Q: The target is a cyclase from Geodermatophilus sabuli: MVYLVSIFPVPDYDLWQTELARGTERRRRHGVTRHWVYRGSDDPNEVMMVMELASLEDAKAFLASPEAGTRAWMDRIGMEIYPTFFVGERIEEADYEDTHDPAQRA

The starting binder is an antibody Fv: VH: QVQLQESGPGLVAPSQSLSITCTVSGFSLTSYAINWVRQPPGKGLEWLGMILRSGSTYYNSALKSRLSISKDNSKSQVFLKMNSLHTDDTARYYCARLEHFTLDYWGQGTTLTVSS VL: DIVLTQSPASLSASVGETVTITCRASGNISFVLAWYQQKQGKSPQLLVYYADFLADGVPSRFSGSGSGTQYSLKINSLQPDDFGSYYCQHFGSYSTTFGGGTKLEIK

The two are predicted to dock like this:
Amino acid sequence: MVYLVSIFPVPDYDLWQTELARGTERRRRHGVTRHWVYRGSDDPNEVMMVMELASLEDAKAFLASPEAGTRAWMDRIGMEIYPTFFVGERIEEADYEDTHDPAQRA
Amino acid sequence: QVQLQESGPGLVAPSQSLSITCTVSGFSLTSYAINWVRQPPGKGLEWLGMILRSGSTYYNSALKSRLSISKDNSKSQVFLKMNSLHTDDTARYYCARLEHFTLDYWGQGTTLTVSS
Amino acid sequence: DIVLTQSPASLSASVGETVTITCRASGNISFVLAWYQQKQGKSPQLLVYYADFLADGVPSRFSGSGSGTQYSLKINSLQPDDFGSYYCQHFGSYSTTFGGGTKLEIK
């Protein structure tokens, strides 16, 4: 699994959220299995979106697709700036709860 | 048919200002950002700046104090202005359309010579 | 800001040979890299985007590869029309940058 992380300004969050919901089948066709959306703490119109895909090739194909086409989508949502991207695999995860604190073991 | 065409003064004296016009056709400036790139004789490509669909502008940090980019959507024109010209500003100046994080269509460029 | 370093700066080769040009980024650019061809006296033309997607009309003897900070353009079976300059480019955040270029000359 790879994770495509995008960070971008969203001038109209409610419009963006509507358009995001309309794009569910398109994301599914391109191999997206899950997504997470985060709003910036300092600027709630800055969005970080994380998408889980099967492969790097799927992530690249999604970004290059005419149907996901940057121009048409940006027009619909009023987005002016191309996102910052990161793509990678999760190679480490750890839980910081309750595994070494005897007082919290029940 | 997507086309971009630059027009400018050709020859300008040092310390004067440059004004170059990029005229576009086959697409709308409300749908695409336009970038400006220059190339000194025998040298590589240098990005100057861009104007987004909204009219917001971003510039090469080394040149920002001297550059201004604007546009007229109804005339399909983008304008590059550069102040306080030096002989080092002698170059071919291009406008180019941004799509998919690339410059997919370029004008033929216009040559600026800065000479006393 | 990201800096792109191309190598070699110039390269001589014969028709029919295979050549590879490299582009190294000063930081991770996550495949957001394009390659351009510029023939003498002409404007640059897009060859490759997203590191390895060929632009429309580009012959399959061109191929891009790479990830992270290291990228390459390979030209198989060089043709006379392939001689010229090649540039890599990264568009990031609110700016773009070009590599220094590679001049490909006929041997």

Where do they meet?

A: At the target's helical stretches around Lys60 and Arg71, and its loop from Gly78 to Phe85. Every binding verdict here is computed from a predicted structure, with nothing measured. Binder residues carry HC or LC for heavy or light chain, and unlabelled ones are the target's. Numbering is sequential along each chain.

Q: What does HC glutamate 99 to tryptophan do?

A: This CDR-H3 glutamate only grazes Arg71 and Tyr82. Predicted affinity is lower after the edit, so the start remains the running best. No reliable pose emerges, but a bulky neutral ring may suit Arg71's surroundings less than an acid does.

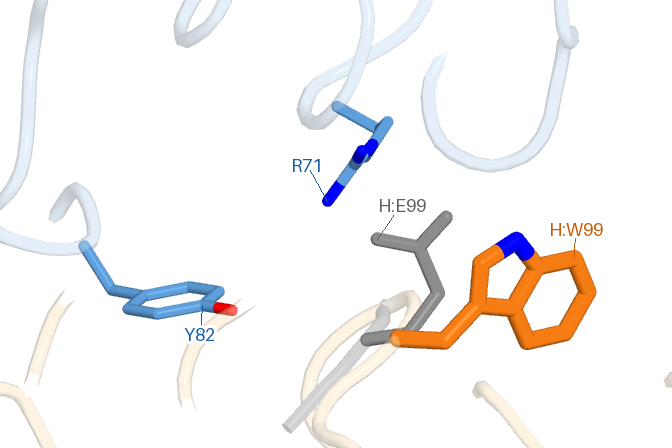
HC glutamate 99 to tryptophan, with the old side chain gray, the new one orange, and target Arg71 and Tyr82 blue. Throughout, dashed lines are the polar contacts of just the one model drawn; only those that persist from model to model count as bonds in the text.

Q: How about HC threonine 102 to serine, LC serine 30 to threonine and LC tyrosine 94 to glycine?

A: HC Thr102 has no steady contact, LC Ser30 skims Phe85 through Val87, and LC Tyr94 rests on Ile81. The design is predicted to bind more weakly and is dropped. Its placement is uncertain; removing the ring from Ile81 could matter, though no edit is isolated.

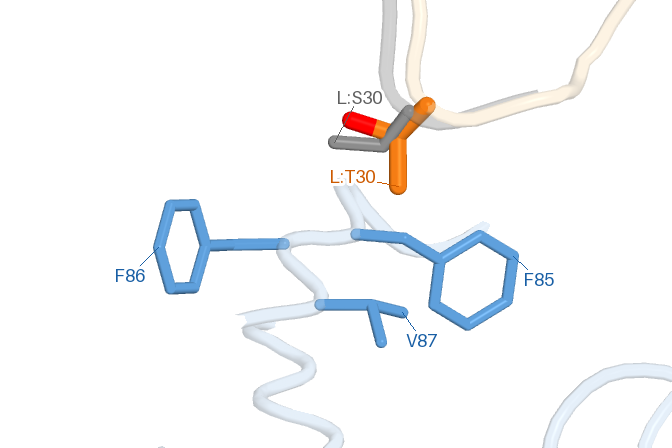
LC serine 30 to threonine, beside target Phe85, Phe86 and Val87.

Q: And HC phenylalanine 101 to tyrosine?

A: This CDR-H3 ring lies against Tyr82 and Phe85. Predicted affinity is higher, making this the running best. Tyrosine keeps those contacts, touches Pro83 and hydrogen-bonds to its backbone, while LC Val32 reaches Phe85. The hydroxyl probably adds a polar anchor without disturbing the ring's fit.

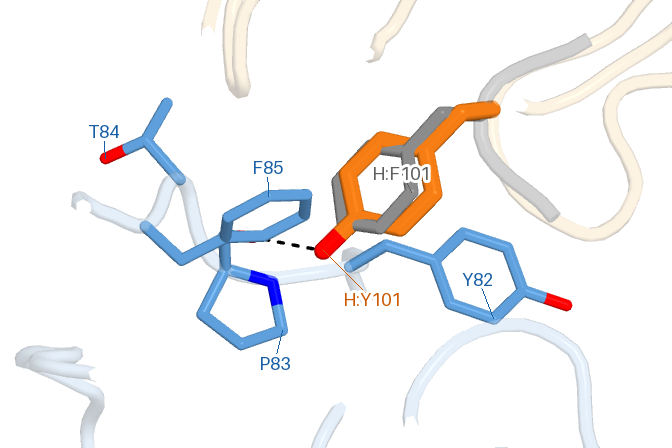
HC phenylalanine 101 to tyrosine, with target Tyr82 through Phe85.

Q: What happens with LC tyrosine 50 to glutamate?

A: In CDR-L2, the tyrosine covers Leu63, Ala64 and Phe85 and hydrogen-bonds to the Leu63 backbone. Predicted affinity is far lower, so tyrosine stays. No trustworthy pose results, but a charge is likely a poor substitute for a ring on this nonpolar patch.

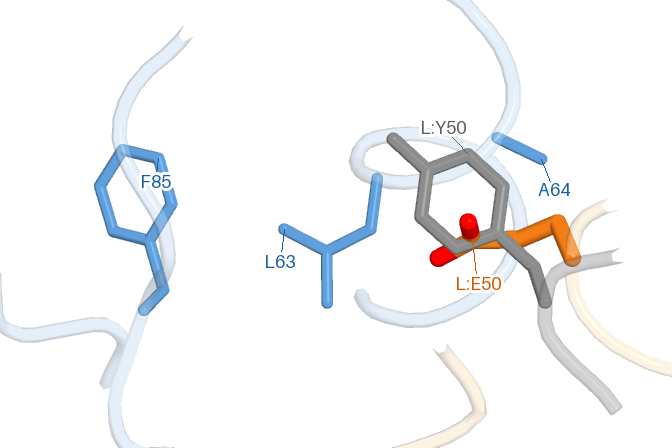
LC tyrosine 50 to glutamate, near target Leu63, Ala64 and Phe85.

Q: What about HC tyrosine 101 to phenylalanine, LC serine 30 to leucine and LC tyrosine 94 to tryptophan?

A: In the running best, HC Tyr101 and LC Ser30 hydrogen-bond to the backbone of Pro83 and Phe85 respectively, and LC Tyr94 meets Ile81. This design is predicted to bind far more weakly and is discarded. Its pose is unresolved, though neither phenylalanine nor leucine can supply those side-chain hydrogen bonds.

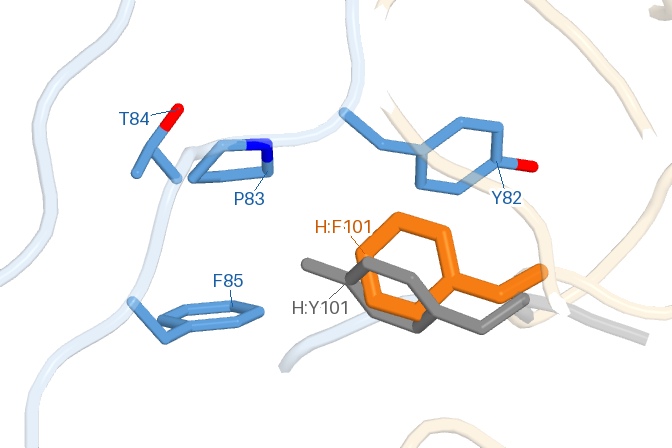
HC tyrosine 101 to phenylalanine, with target Tyr82 through Phe85.

Q: And HC leucine 52 to threonine, HC tyrosine 101 to glycine and LC aspartate 52 to glutamate?

A: The leucine touches Glu80, the tyrosine sits against Tyr82, Pro83 and Phe85, and the aspartate forms a salt bridge with Lys60. The running best stands, as predicted affinity is lower. Losing the ring is a plausible cause, but there is no dependable structure and the effects cannot be separated.

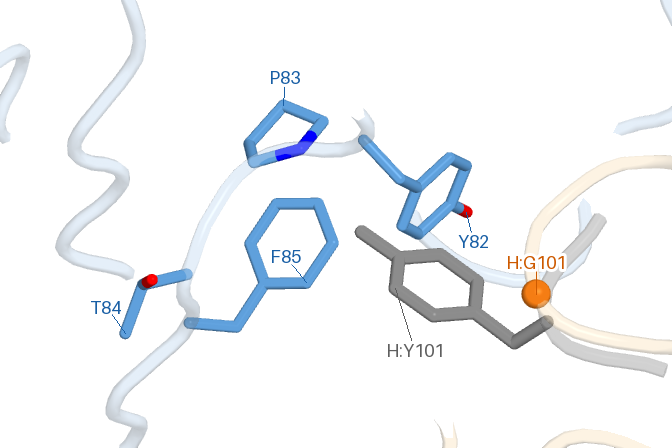
HC tyrosine 101 to glycine, beside target Tyr82 through Phe85.

Q: What of HC serine 31 to tyrosine, HC leucine 52 to methionine and LC phenylalanine 31 to leucine?

A: The serine brushes Arg71 and Asp75, the leucine meets Glu80, and the phenylalanine leans on Leu56 and Lys60. Predicted affinity is much lower, and none is kept. With the pose uncertain, crowding near Arg71 and thinner packing on Leu56 are only guesses.

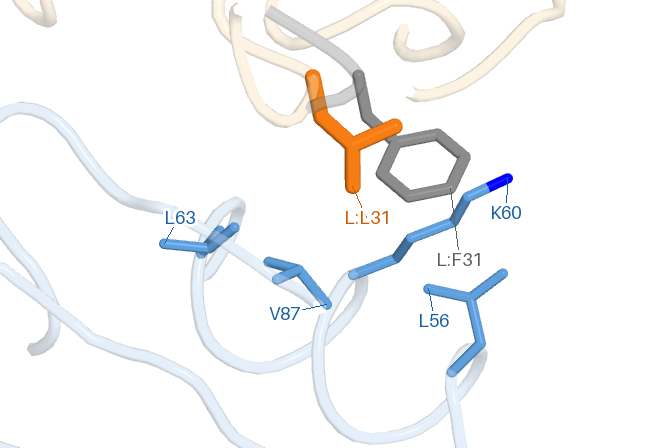
LC phenylalanine 31 to leucine, with target Leu56, Lys60, Leu63 and Val87.

Q: How does LC phenylalanine 31 to tryptophan fare?

A: This enlarges the same CDR-L1 ring on Leu56 and Lys60. Predicted affinity is about unchanged, so phenylalanine stays. Tryptophan adds Val87, and HC His100 hydrogen-bonds to the Leu63 and Ala64 backbone, but HC Tyr101 and LC Val32 lose Phe85. Gains and losses may cancel.

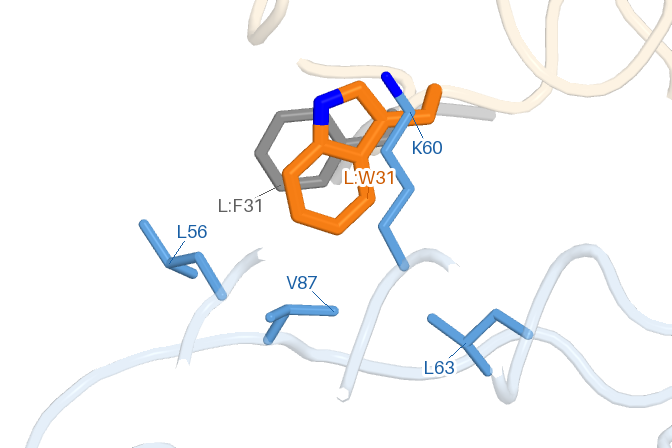
LC phenylalanine 31 to tryptophan, with target Leu56, Lys60, Leu63 and Val87.

Q: And LC glycine 92 to asparagine?

A: This CDR-L3 glycine hardly reaches Thr84. The design is predicted to bind more tightly and becomes the running best. The asparagine has no lasting target contact. Elsewhere, HC His100 meets Ala64 as LC Phe53 leaves it, and LC Tyr50 gains packing and a backbone hydrogen bond with Lys60. The benefit may be indirect, since asparagine is less flexible than glycine.

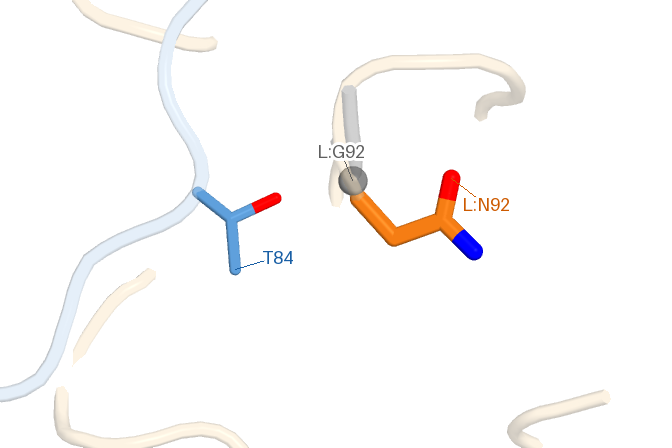
LC glycine 92 to asparagine, near target Thr84.

Q: What does HC aspartate 104 to lysine do?

A: The aspartate, in CDR-H3, has no stable target contact. Predicted affinity is lower, and the edit is dropped. Lysine makes none either, but HC Glu99 loses the salt bridge it now forms with Arg71 and approaches the like-charged Glu67. The charge reversal seems to rearrange the loop.

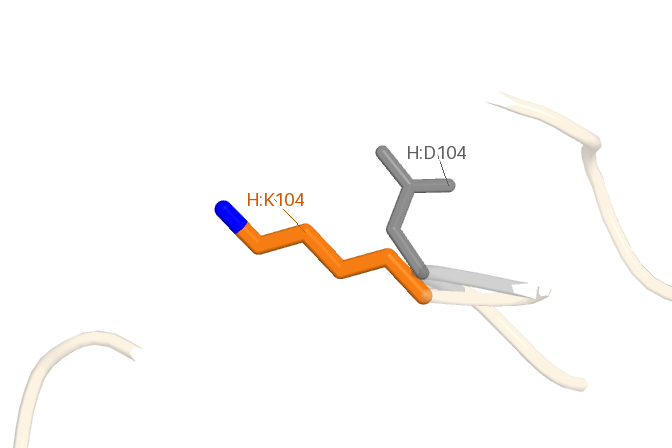
HC aspartate 104 to lysine, with no target residue close enough to draw.

Q: How about HC serine 31 to valine, HC tyrosine 32 to isoleucine and LC tyrosine 50 to arginine?

A: Both CDR-H1 residues hydrogen-bond to Arg71, the serine through its backbone, while LC Tyr50 spans Lys60, Leu63 and Ala64. Binding is predicted to be far weaker, so the running best holds. No clear pose emerges. Lost aromatic packing and a positive charge beside Lys60 could both contribute.

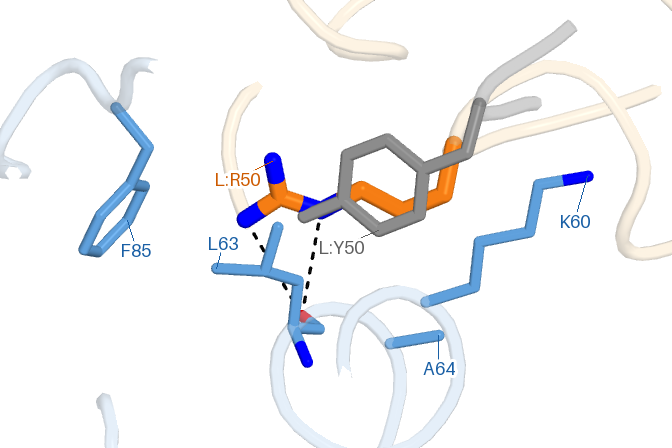
LC tyrosine 50 to arginine, with target Lys60, Leu63, Ala64 and Phe85.

Q: And HC tyrosine 101 to tryptophan?

A: The tyrosine contacts Tyr82, Phe85 and the Pro83 backbone. With tryptophan, predicted affinity is lower, so tyrosine remains. Those contacts survive, hydrogen bond included, but HC Ser31 lets go of Arg71 and LC Tyr50 of Lys60. The larger ring perhaps shifts the surrounding loops.

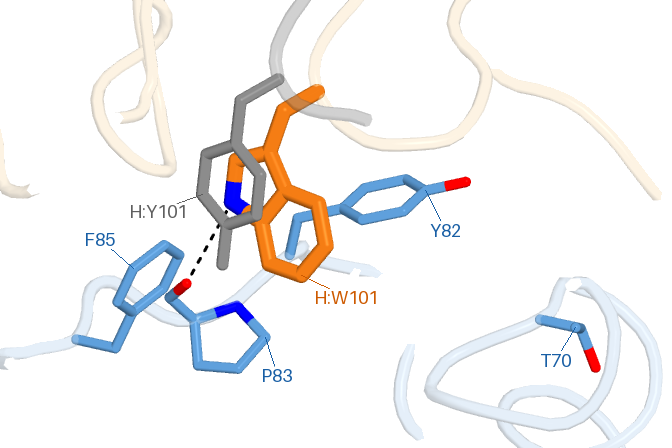
HC tyrosine 101 to tryptophan, among target Thr70, Tyr82, Pro83 and Phe85.

Q: What comes of HC glutamate 99 to valine?

A: The glutamate lies against Arg71 in a salt bridge. This design is predicted to bind more weakly and is set aside. Valine touches Glu67 instead, and HC Arg97 pairs with that acid, apparently too little to replace the bridge to Arg71.

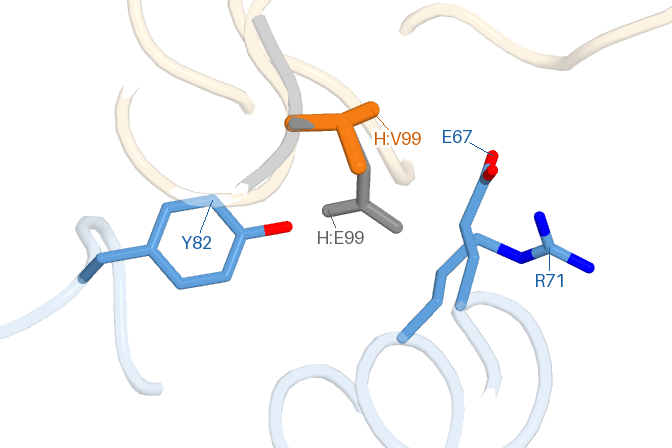
HC glutamate 99 to valine, with target Glu67, Arg71 and Tyr82.

Q: What about HC alanine 33 to isoleucine, HC histidine 100 to asparagine and LC serine 30 to asparagine?

A: The alanine has no steady contact, the histidine rests on Ala64, and the serine now just skims Phe85. Predicted affinity is higher, and all three enter the running best. HC Ile33 reaches Tyr82, HC Asn100 keeps Ala64, LC Asn30 hydrogen-bonds to the Phe85 backbone, and HC Tyr101 gains Thr70. Fuller coverage of the target loop may explain it, though no single edit can be credited.

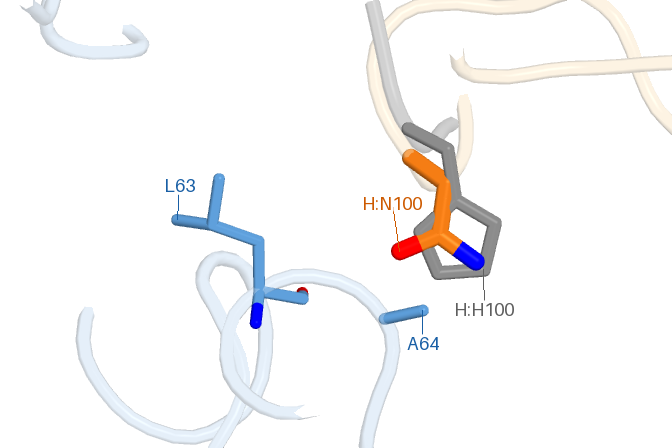
HC histidine 100 to asparagine, beside target Leu63 and Ala64.

Q: And HC tyrosine 58 to arginine, HC tyrosine 101 to histidine and LC tyrosine 49 to threonine?

A: HC Tyr58 meets Ile81, HC Tyr101 engages Thr70 and the target loop, and framework residue LC Tyr49 grazes Ala64. Predicted affinity is far lower, so all three tyrosines stay. Arginine scarcely reaches Ile81, histidine loses Thr70 and the Pro83 hydrogen bond, and threonine still grazes Ala64. The losses probably add up.

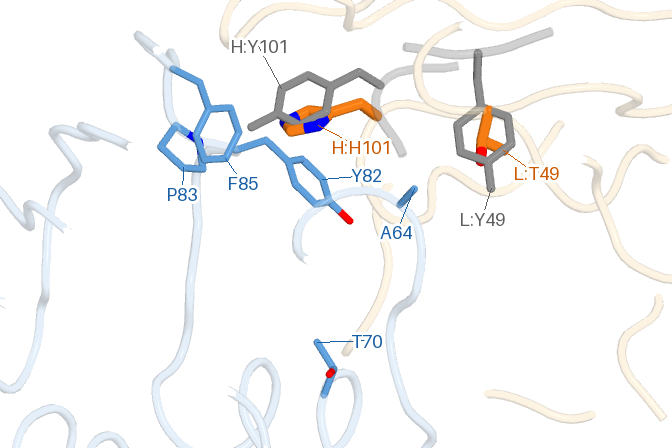
HC tyrosine 101 to histidine and LC tyrosine 49 to threonine, with target Ala64, Thr70, Tyr82, Pro83 and Phe85.

Q: What does HC tyrosine 101 to phenylalanine do alone?

A: The tyrosine touches Thr70, Tyr82 and Phe85 and bonds to the Pro83 backbone. The design is predicted to bind far more weakly and is not kept. Phenylalanine retains only Tyr82 and Phe85. Since just the hydroxyl is removed, its hydrogen bond and the Thr70 contact likely matter greatly.

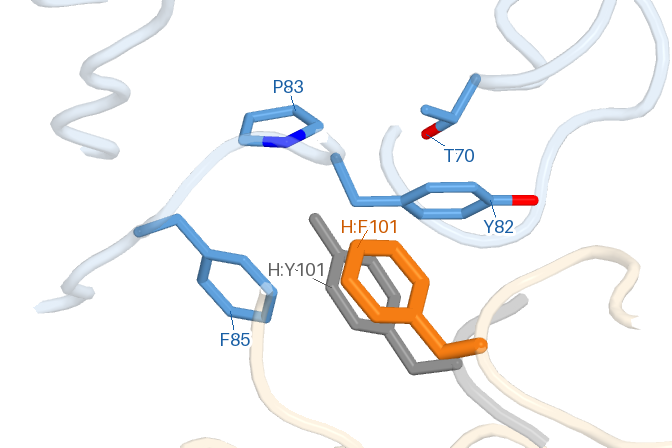
HC tyrosine 101 to phenylalanine, among target Thr70, Tyr82, Pro83 and Phe85.

Q: How about HC tyrosine 58 to glutamine?

A: This CDR-H2 ring rests on Ile81. Predicted affinity is lower, leaving the running best in place. Glutamine finds no steady contact, and HC Ser56 loses its hydrogen bond to Glu80. Ile81 seems better served by a ring than by a flexible polar chain.

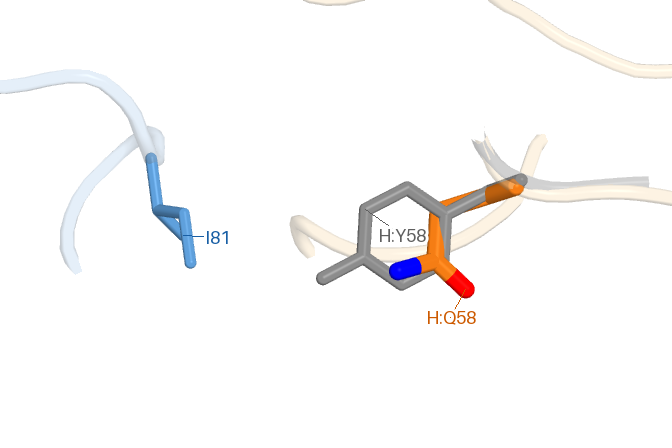
HC tyrosine 58 to glutamine, near target Ile81.

Q: And HC isoleucine 34 to valine?

A: This CDR-H1 residue makes no consistent target contact. Predicted affinity is essentially the same, and isoleucine stays. Valine makes none either, so the trim probably leaves the interface alone.

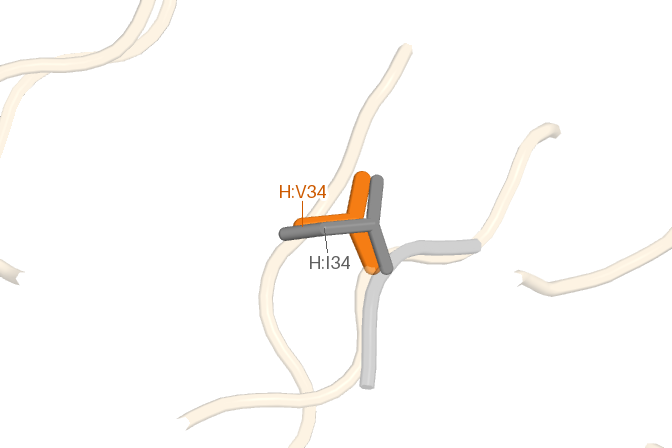
HC isoleucine 34 to valine, with no target residue close enough to draw.

Q: Which design is best overall?

A: The one carrying HC Ile33, HC Asn100, HC Tyr101, LC Asn30 and LC Asn92: VH: QVQLQESGPGLVAPSQSLSITCTVSGFSLTSYIINWVRQPPGKGLEWLGMILRSGSTYYNSALKSRLSISKDNSKSQVFLKMNSLHTDDTARYYCARLENYTLDYWGQGTTLTVSS VL: DIVLTQSPASLSASVGETVTITCRASGNINFVLAWYQQKQGKSPQLLVYYADFLADGVPSRFSGSGSGTQYSLKINSLQPDDFGSYYCQHFNSYSTTFGGGTKLEIK

It is predicted to bind far more tightly than the start, with moderate confidence in the modelled interface.

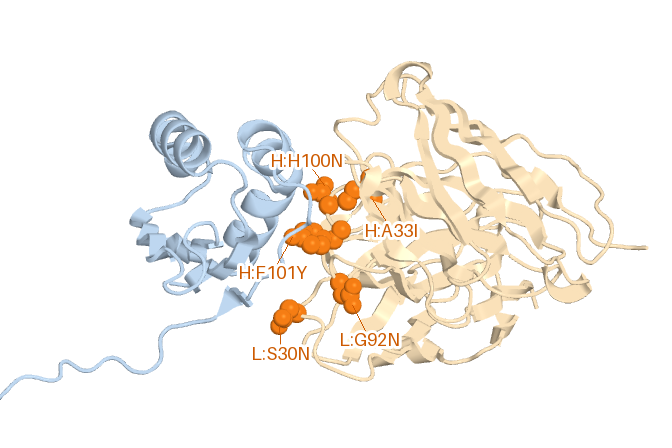
The final complex, target pale blue and binder pale orange, with side chains that differ from the start as orange spheres.

Q: What does this target want from a binder?

A: The predictions favor packing along the target loop, combined with hydrogen bonds to its backbone. HC Tyr101 supplies both, where phenylalanine lacks the hydroxyl and tryptophan seems too large. Around it, they favor a ring on Ile81 from HC Tyr58 and possibly LC Tyr94. HC Ile33, HC Asn100 and LC Asn30 are supported only as a group, and LC Asn92 appears to help indirectly.

On the helices, they favor aromatics at LC 31 and LC 50 and an acid at HC 99 facing Arg71. The modelled salt bridges from HC Arg53 to Asp75 and LC Asp52 to Lys60 also persist, though neither is tested alone. They disfavor stripping interface rings, putting charge at LC 50 and reversing the charge at HC 104, even though that position has no steady target contact.